Student: What surface does this minibinder cover on its target, a HEPN AbiU2-like domain-containing protein from Bradyrhizobium?

The target sequence is: MSAQIVREVAKEAFADAVEMLAIIETLEAGNEPAVIAAVNSARTGAVAMYVTAALWSRLLVIVTRAYAASRPGDRHAQHAFDLLGDPVVRSEIEKTGHPSTLTEAIALWMQCRGDHRRQSIHDYRDKQIAHWGTQKHTSPVINDIFAVTRATATALERLAQGTGIVTLSLNSQLVDYRDAANRFWRAQ

The starting binder is: MSLEEVLELIADNFTILDIDVEEIDDGNEAFTVEVEDSNGHLYDVVFLQQGDRAWLVDIYRKDD

Folding the sequences together gives this model.
């Protein structure tokens, strides 16, 4: 049933949003000067570089796949938003969800899809995949990556809350994470 | 991290062979640093500079 698919995808999308923000927290903590000094002193720099690069790659993957085109059986966030375009599906979700929150989620999603910075991130991810046969340029601005990621995560939070499948906030899921990320990097 | 700190981190682990700079917009640049490890393998290390902060975002081997 399409409404149940929307709820299930929205729940999965909320988990992706938590992961997006957790990755940003980890990258920010790992880029602090005191952490860089500790990593160099411990002679763990090469490992830190590979871990950092892997986190960036994962972040770009989960952000870009959220917008992947819908196909039957797809679990990407775009699929849930496409199904909400059917007024029968949306009405069923609203029976147990929050109509104003769903409206907000759809508006935020449309803003994110229309954002040229999202396309820049998508293009960069494609270039990372195609390193072995193409140009090796980096094109996105770091602030744009963070801004698009945070906006995407907010839209996914509103989607999940709007369906009623999730009552939690992203902040409640990440409240202790920054301290944990700091401890992780400093234990090196 | 400053640009100097990123270059020091790279140089502590690799021999730096080349640095390519791409200006993205005002105050934002992308650096691709070609490096060599002790076994002679070549890599690109990519970082994005945002004002006075640099962010290492990728490292990959340039082999065949």
């Amino acid at each position: 049933m399409s409404a149940q698919i929307v709820r299930e995808v929205a729940k999965e999308a909320f988990a992706d949003a938590v992961e997006m923000l957790a990755i940003i927290e980890t990258l920010e903590a790992g880029n602090e000067p005191a952490v860089i000094a500790a990593v160099n002193s411990a002679r763990t720099g090469a490992v830190a570089m590979y871990v950092t690069a892997a986190l960036w790659s994962r972040l770009l993957v989960i952000v870009t796949r959220a917008y992947a085109a819908s196909r039957p059986g797809d679990r990407h966030a775009q699929h849930a938003f496409d199904l909400l375009g059917d007024p029968v599906v949306r009405s069923e979700i609203e029976k147990t969800g929050h109509p104003s929150t769903l409206t907000e989620a759809i508006a935020l999603w449309m803003q994110c899809r229309g954002d040229h910075r999202r396309q820049s991130i998508h293009d960069y991810r494609d270039k990372q995949i195609a390193h072995w046969g193409t140009q090796k340029h980096t094109s996105p601005v770091i602030n744009d990556i963070f801004a698009v990621t945070r906006a995407t995560a907010t839209a996914l939070e509103r989607l999940a809350q709007g369906t009623g499948i999730v009552t939690l906030s992203l902040n409640s899921q990440l409240v202790d994470y920054r301290d944990a990320a700091n401890r992780f990097w400093r234990a090196q | 991290m400053s640009l100097e700190e990123v270059l020091e981190l790279i140089a502590d682990n690799f021999t730096i062979l080349d640095i390519d700079v791409e200006e993205i917009d005002d105050g934002n640049e992308a650096f691709t640093v070609e490096v060599e490890d002790s076994n002679g393998h070549l890599y690109d290390v990519v970082f994005l500079q945002q004002g006075d902060r640099a962010w290492l975002v990728d490292i990959y081997r340039k082999d065949d």

Tutor: It covers a largely helical patch, including the target's Met49, Trp56 and Ile142, and the loop around Ser139. All structures and binding outcomes here are computed, not measured.

Student: Suppose we change the binder's Ala54, whose backbone hydrogen-bonds to target Asn31, to Asn. What happens?

Tutor: Probably little changes, so the parent sequence stays. Asn54 only grazes Asn31. Binder Arg53 gains a hydrogen bond to that residue while Met1 loses one, which may even out.

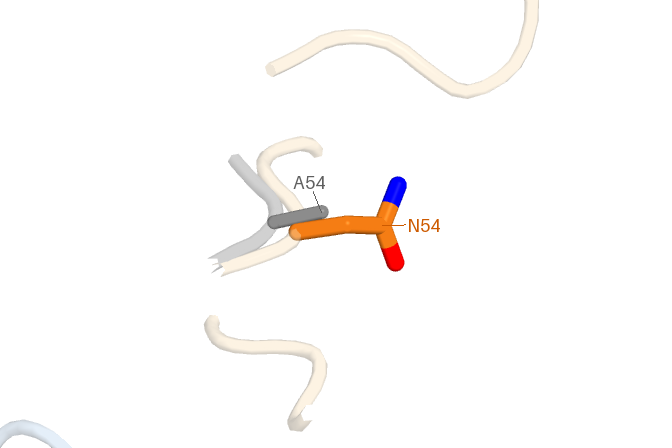
Ala54 to Asn, with the old side chain gray and the new one orange; target residues, blue in these close-ups, are too distant to appear. Dashes in these pictures mark polar contacts in a single prediction; the text counts only contacts that most of the models share.

Student: Binder Ala30 has no lasting contact. Is the target held less tightly after Ala30 to Glu?

Tutor: No, far more tightly by prediction, and this becomes the parent sequence. Glu30 forms a salt bridge with target Lys127 and a hydrogen bond with Ser139. Its long, acidic side chain apparently reaches partners that alanine cannot.

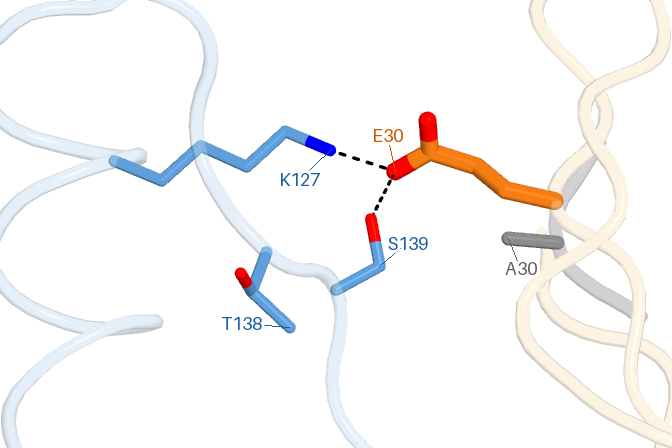
Ala30 to Glu, with target Lys127, Thr138 and Ser139.

Student: Leu9, in the binder's helix, rests against target Met49. Does Leu9 to Phe make a worse binder?

Tutor: Yes, predicted binding is much worse, and no reliable pose emerges. The ring may be hard to accommodate in this particular sequence, but there are no contacts to confirm that.

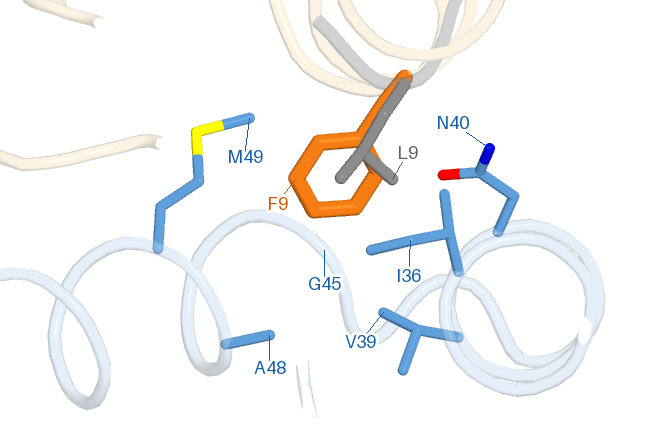
Leu9 to Phe, with target Ile36, Val39, Asn40, Gly45 and Met49.

Student: What about Asp25 to Ser, where the binder just brushes target Val141?

Tutor: Expect little difference, so we keep Asp25. Serine brushes Val141 too, suggesting that the charge contributes little here.

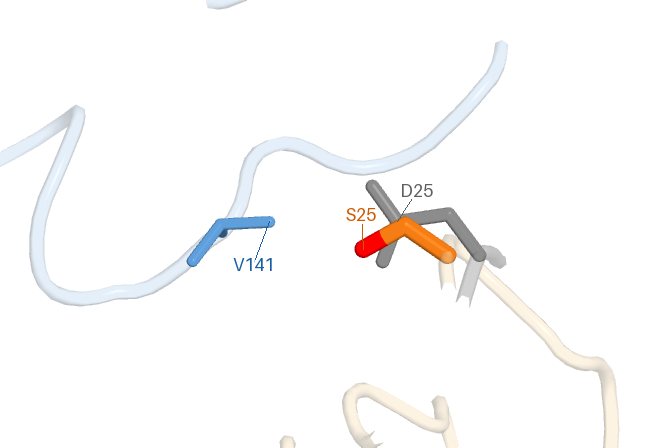
Asp25 to Ser, beside target Val141.

Student: Binder Tyr43 lightly touches target Tyr50. Does Tyr43 to Phe loosen the hold?

Tutor: Yes, the modelled hold is weaker, so tyrosine stays. Phenylalanine makes the same faint contact, leaving the cost of removing the hydroxyl unexplained.

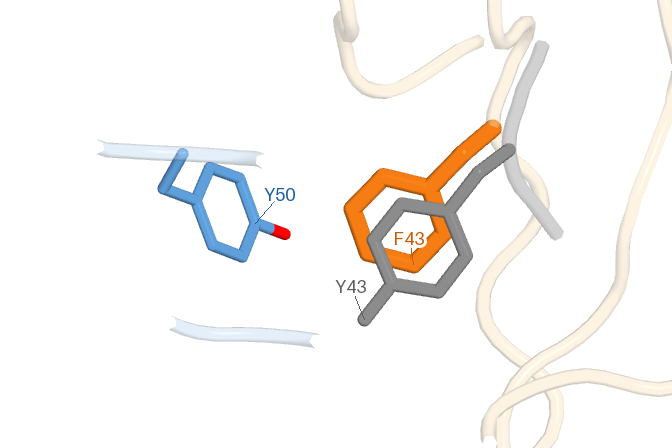
Tyr43 to Phe, beside target Tyr50.

Student: Binder Met1 lies against target Asn31, Glu32, Val35 and Ile36, Glu5 against Pro33 and Ile36, and Glu30 pairs with Lys127. Is binding worse with Met1 to Arg, Glu5 to Asp and Glu30 to Arg?

Tutor: Yes, far worse in the prediction, with no trustworthy placement. Arg30 could repel Lys127, but the three changes cannot be judged separately.

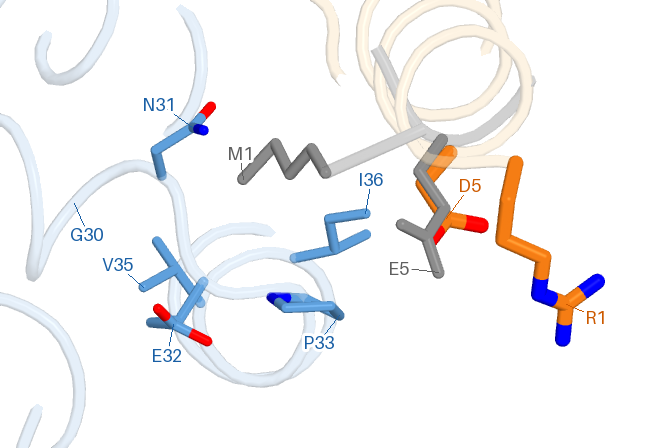
Met1 to Arg and Glu5 to Asp, laid onto the parent's pose near target Asn31, Glu32, Pro33 and Ile36.

Student: Suppose binder Asn28, which sits against target Val141, becomes Leu?

Tutor: Binding would probably weaken greatly, and the pose becomes uncertain. Leucine might seem a natural partner for valine, but perhaps asparagine's polarity or shape supports the binder's own structure.

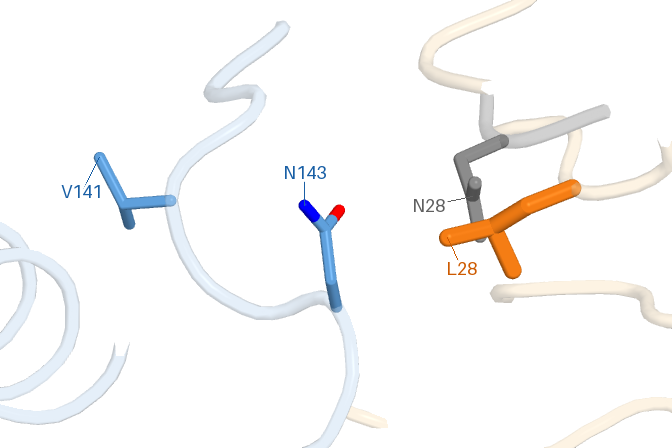
Asn28 to Leu, with target Val141 and Asn143.

Student: Binder Ile24 touches target Ser139, Glu30 bonds to Lys127 and Ser139, and Trp55 meets Glu28, Asn31, Ile142 and Phe146. Is the grip looser after Ile24 to Ser, Glu30 to Val and Trp55 to Ser?

Tutor: Yes, the computed grip is far looser, without a dependable pose. Losing both a large aromatic surface and a salt bridge is plausibly costly, though no change is isolated.

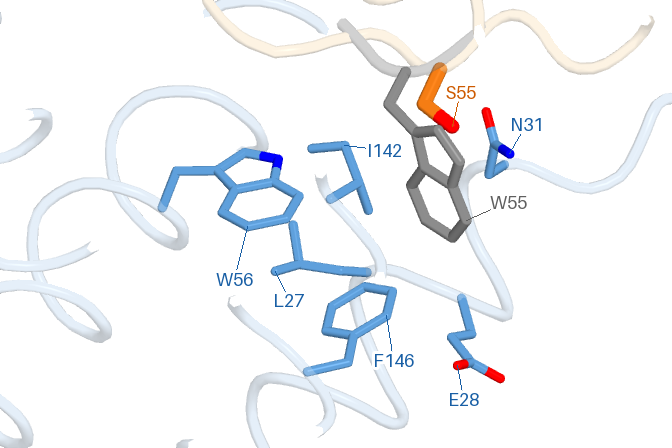
Trp55 to Ser, laid onto the parent's pose among target Leu27, Glu28, Asn31, Trp56, Ile142 and Phe146.

Student: Val6, in the binder's helix, makes no consistent target contact. Is Val6 to Gly worse than the parent sequence?

Tutor: No, it is predicted to bind better and is carried forward. Gly6 has no steady contact either, but binder Glu8 now meets target Asn40, and Leu9 meets Val39 and Gly45, while a few other contacts go. Glycine usually destabilizes helices, yet here the lost bulk may let the helix settle differently.

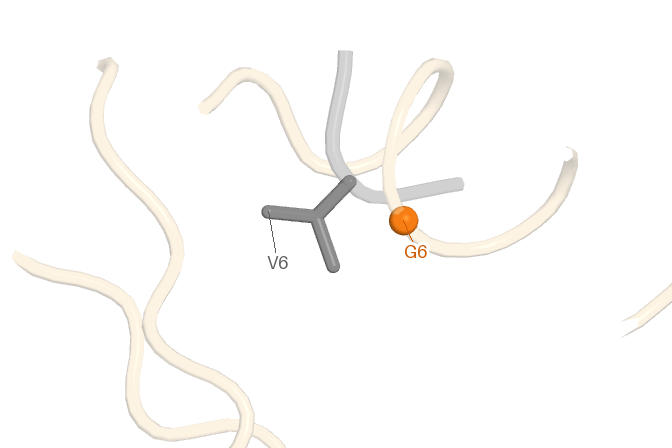
Val6 to Gly, with no target residue near enough to show.

Student: Binder Asp12 has a salt bridge to target Arg43. What would Asp12 to His do?

Tutor: Likely very little, so the parent sequence stands. His12 lies against Asn40 and Arg43 and hydrogen-bonds to the Gly45 backbone, perhaps offsetting the lost bridge.

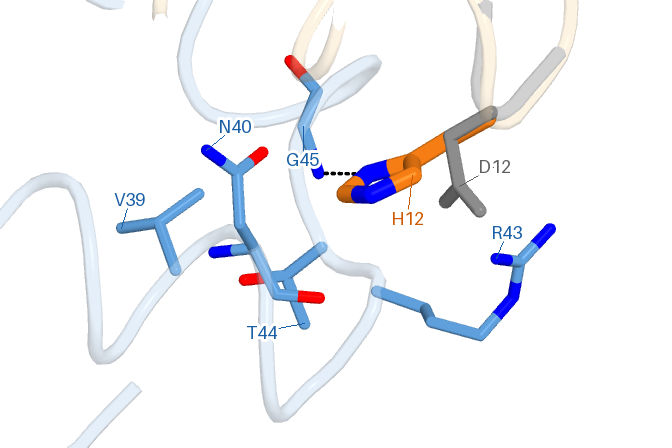
Asp12 to His, with target Asn40, Arg43 and Gly45.

Student: Does the hold slacken if Asp12 to His comes with Ile10 to Val and Asp63 to Pro? Binder Ile10 skims target Met49, and Asp63 has no regular partner.

Tutor: No, it is predicted to tighten, and all three are kept. His12 touches target Asn40, while Val10 and Pro63 add no contacts. Binder Asn13 gains contact with Gly45 and a hydrogen bond to the Ala46 backbone. Since His12 alone made little difference, the other changes or the combination probably matter.

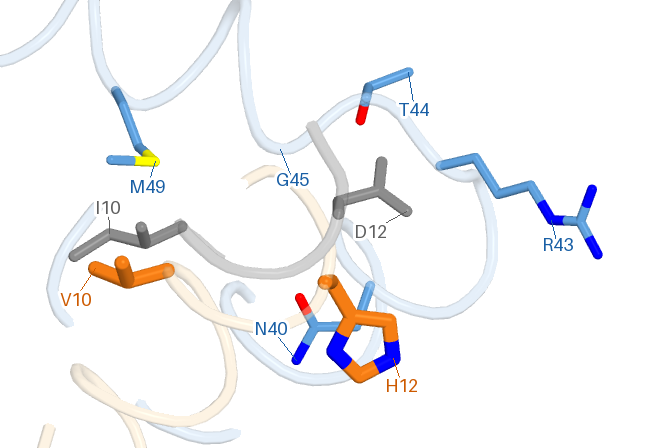
Asp12 to His and Ile10 to Val, with target Asn40, Arg43, Gly45 and Met49.

Student: Binder Gln50 touches target Asn143 and hydrogen-bonds to its backbone. Is Gln50 to Ser a worse binder?

Tutor: No, modelled binding improves, giving a new parent sequence. Ser50 also hydrogen-bonds to Asn143, while binder Trp55 gains contact with target Trp56, and Ile24 with Pro140. The shorter side chain may let the sheet sit closer.

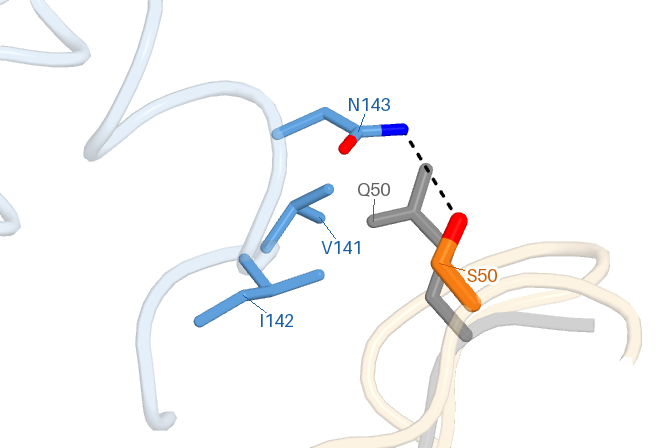
Gln50 to Ser, with target Val141, Ile142 and Asn143.

Student: Suppose we make His12 to Asn, where the binder leans on target Asn40?

Tutor: Predicted binding hardly moves, and histidine stays. Asn12 hydrogen-bonds to Asn40, so this position seems to accept several polar side chains.

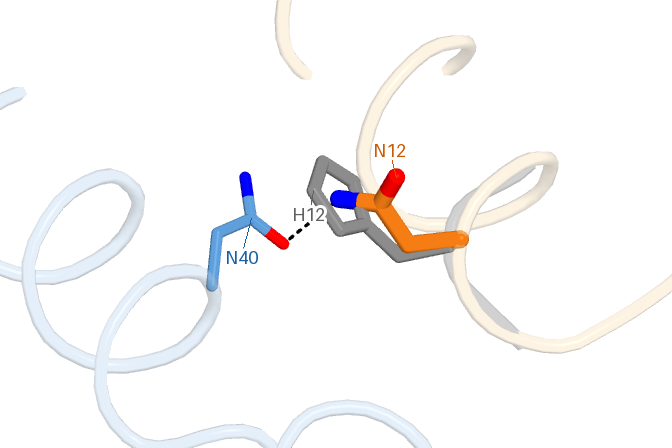
His12 to Asn, beside target Asn40.

Student: Binder Glu5 touches target Pro33, Val35 has no stable contact, and Ser50 bonds to Asn143. Is binding less tight after Glu5 to Gln, Val35 to Ala and Ser50 to Glu?

Tutor: Yes, it is expected to be less tight, so these are dropped. Gln5 hydrogen-bonds to target Pro33 and Asn40, Glu50 shifts to Val141 and Ile142, and Ala35 stays out of contact. Binder Asn13 loses its bond to Ala46. New hydrogen bonds need not mean a net gain, though no single change can be blamed.

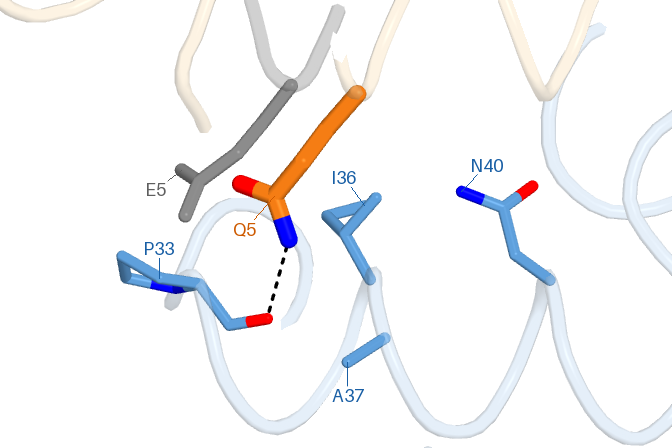
Glu5 to Gln, with target Pro33, Ile36, Ala37 and Asn40.

Student: Binder Leu9 now touches target Ile36, Gly45 and Met49, Phe14 touches Met49, and Asp20 has no steady partner. Are Leu9 to Phe, Phe14 to Tyr and Asp20 to Glu worse together?

Tutor: No, predicted binding is about the same, and the parent sequence stays. Phe9 keeps those contacts and adds Val39 and Asn40, Tyr14 still meets Met49, and Glu20 gains nothing. Phe9's earlier cost therefore seems to depend on the surrounding sequence, perhaps because Gly6 or Val10 now leaves room.

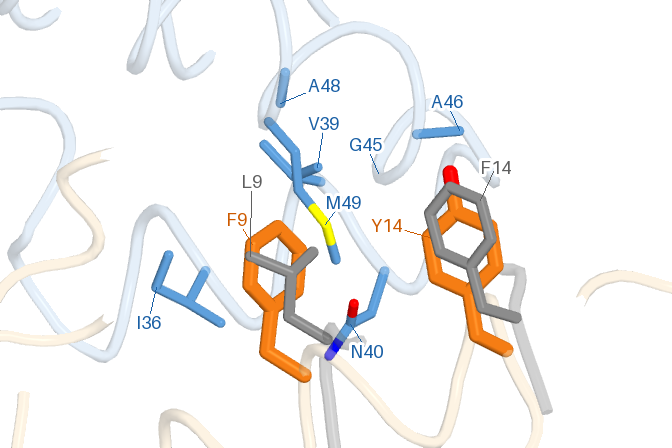
Leu9 to Phe and Phe14 to Tyr, with target Ile36, Val39, Asn40, Gly45 and Met49.

Student: Which design is best overall?

Tutor: The one carrying Val6 to Gly, Ile10 to Val, Asp12 to His, Ala30 to Glu, Gln50 to Ser and Asp63 to Pro. It is predicted to bind far better than the start, with a confidently modelled interface.

Its sequence is: MSLEEGLELVAHNFTILDIDVEEIDDGNEEFTVEVEDSNGHLYDVVFLQSGDRAWLVDIYRKPD

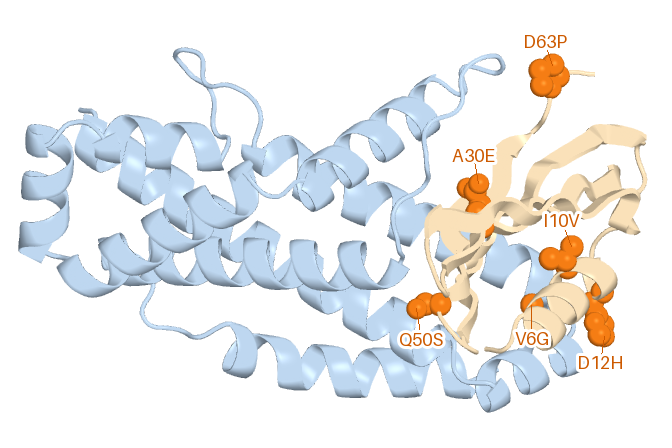
The final complex, with the target pale blue, the binder pale orange and side chains that differ from the start as orange spheres.

Student: So what does this target want from a binder?

Tutor: The predictions favor hydrophobic cover for target Met49, supplied by binder Leu9, Phe14, Val45, Leu56 and Ile59, and a large aromatic, Trp55, against target Trp56, Ile142 and Phe146. Most of these are consistent contacts rather than individually tested requirements.

Around that core, they favor glutamate at binder position 30, which ends up bonded to target Ser139 without its earlier salt bridge, a small polar residue at 50 facing Asn143, and glycine at 6. Position 12 accepts varied polar residues. They argue against Leu at 28, Phe at 43 and combinations that remove Glu30 or Trp55, and they tolerate Phe at 9 only in some sequences.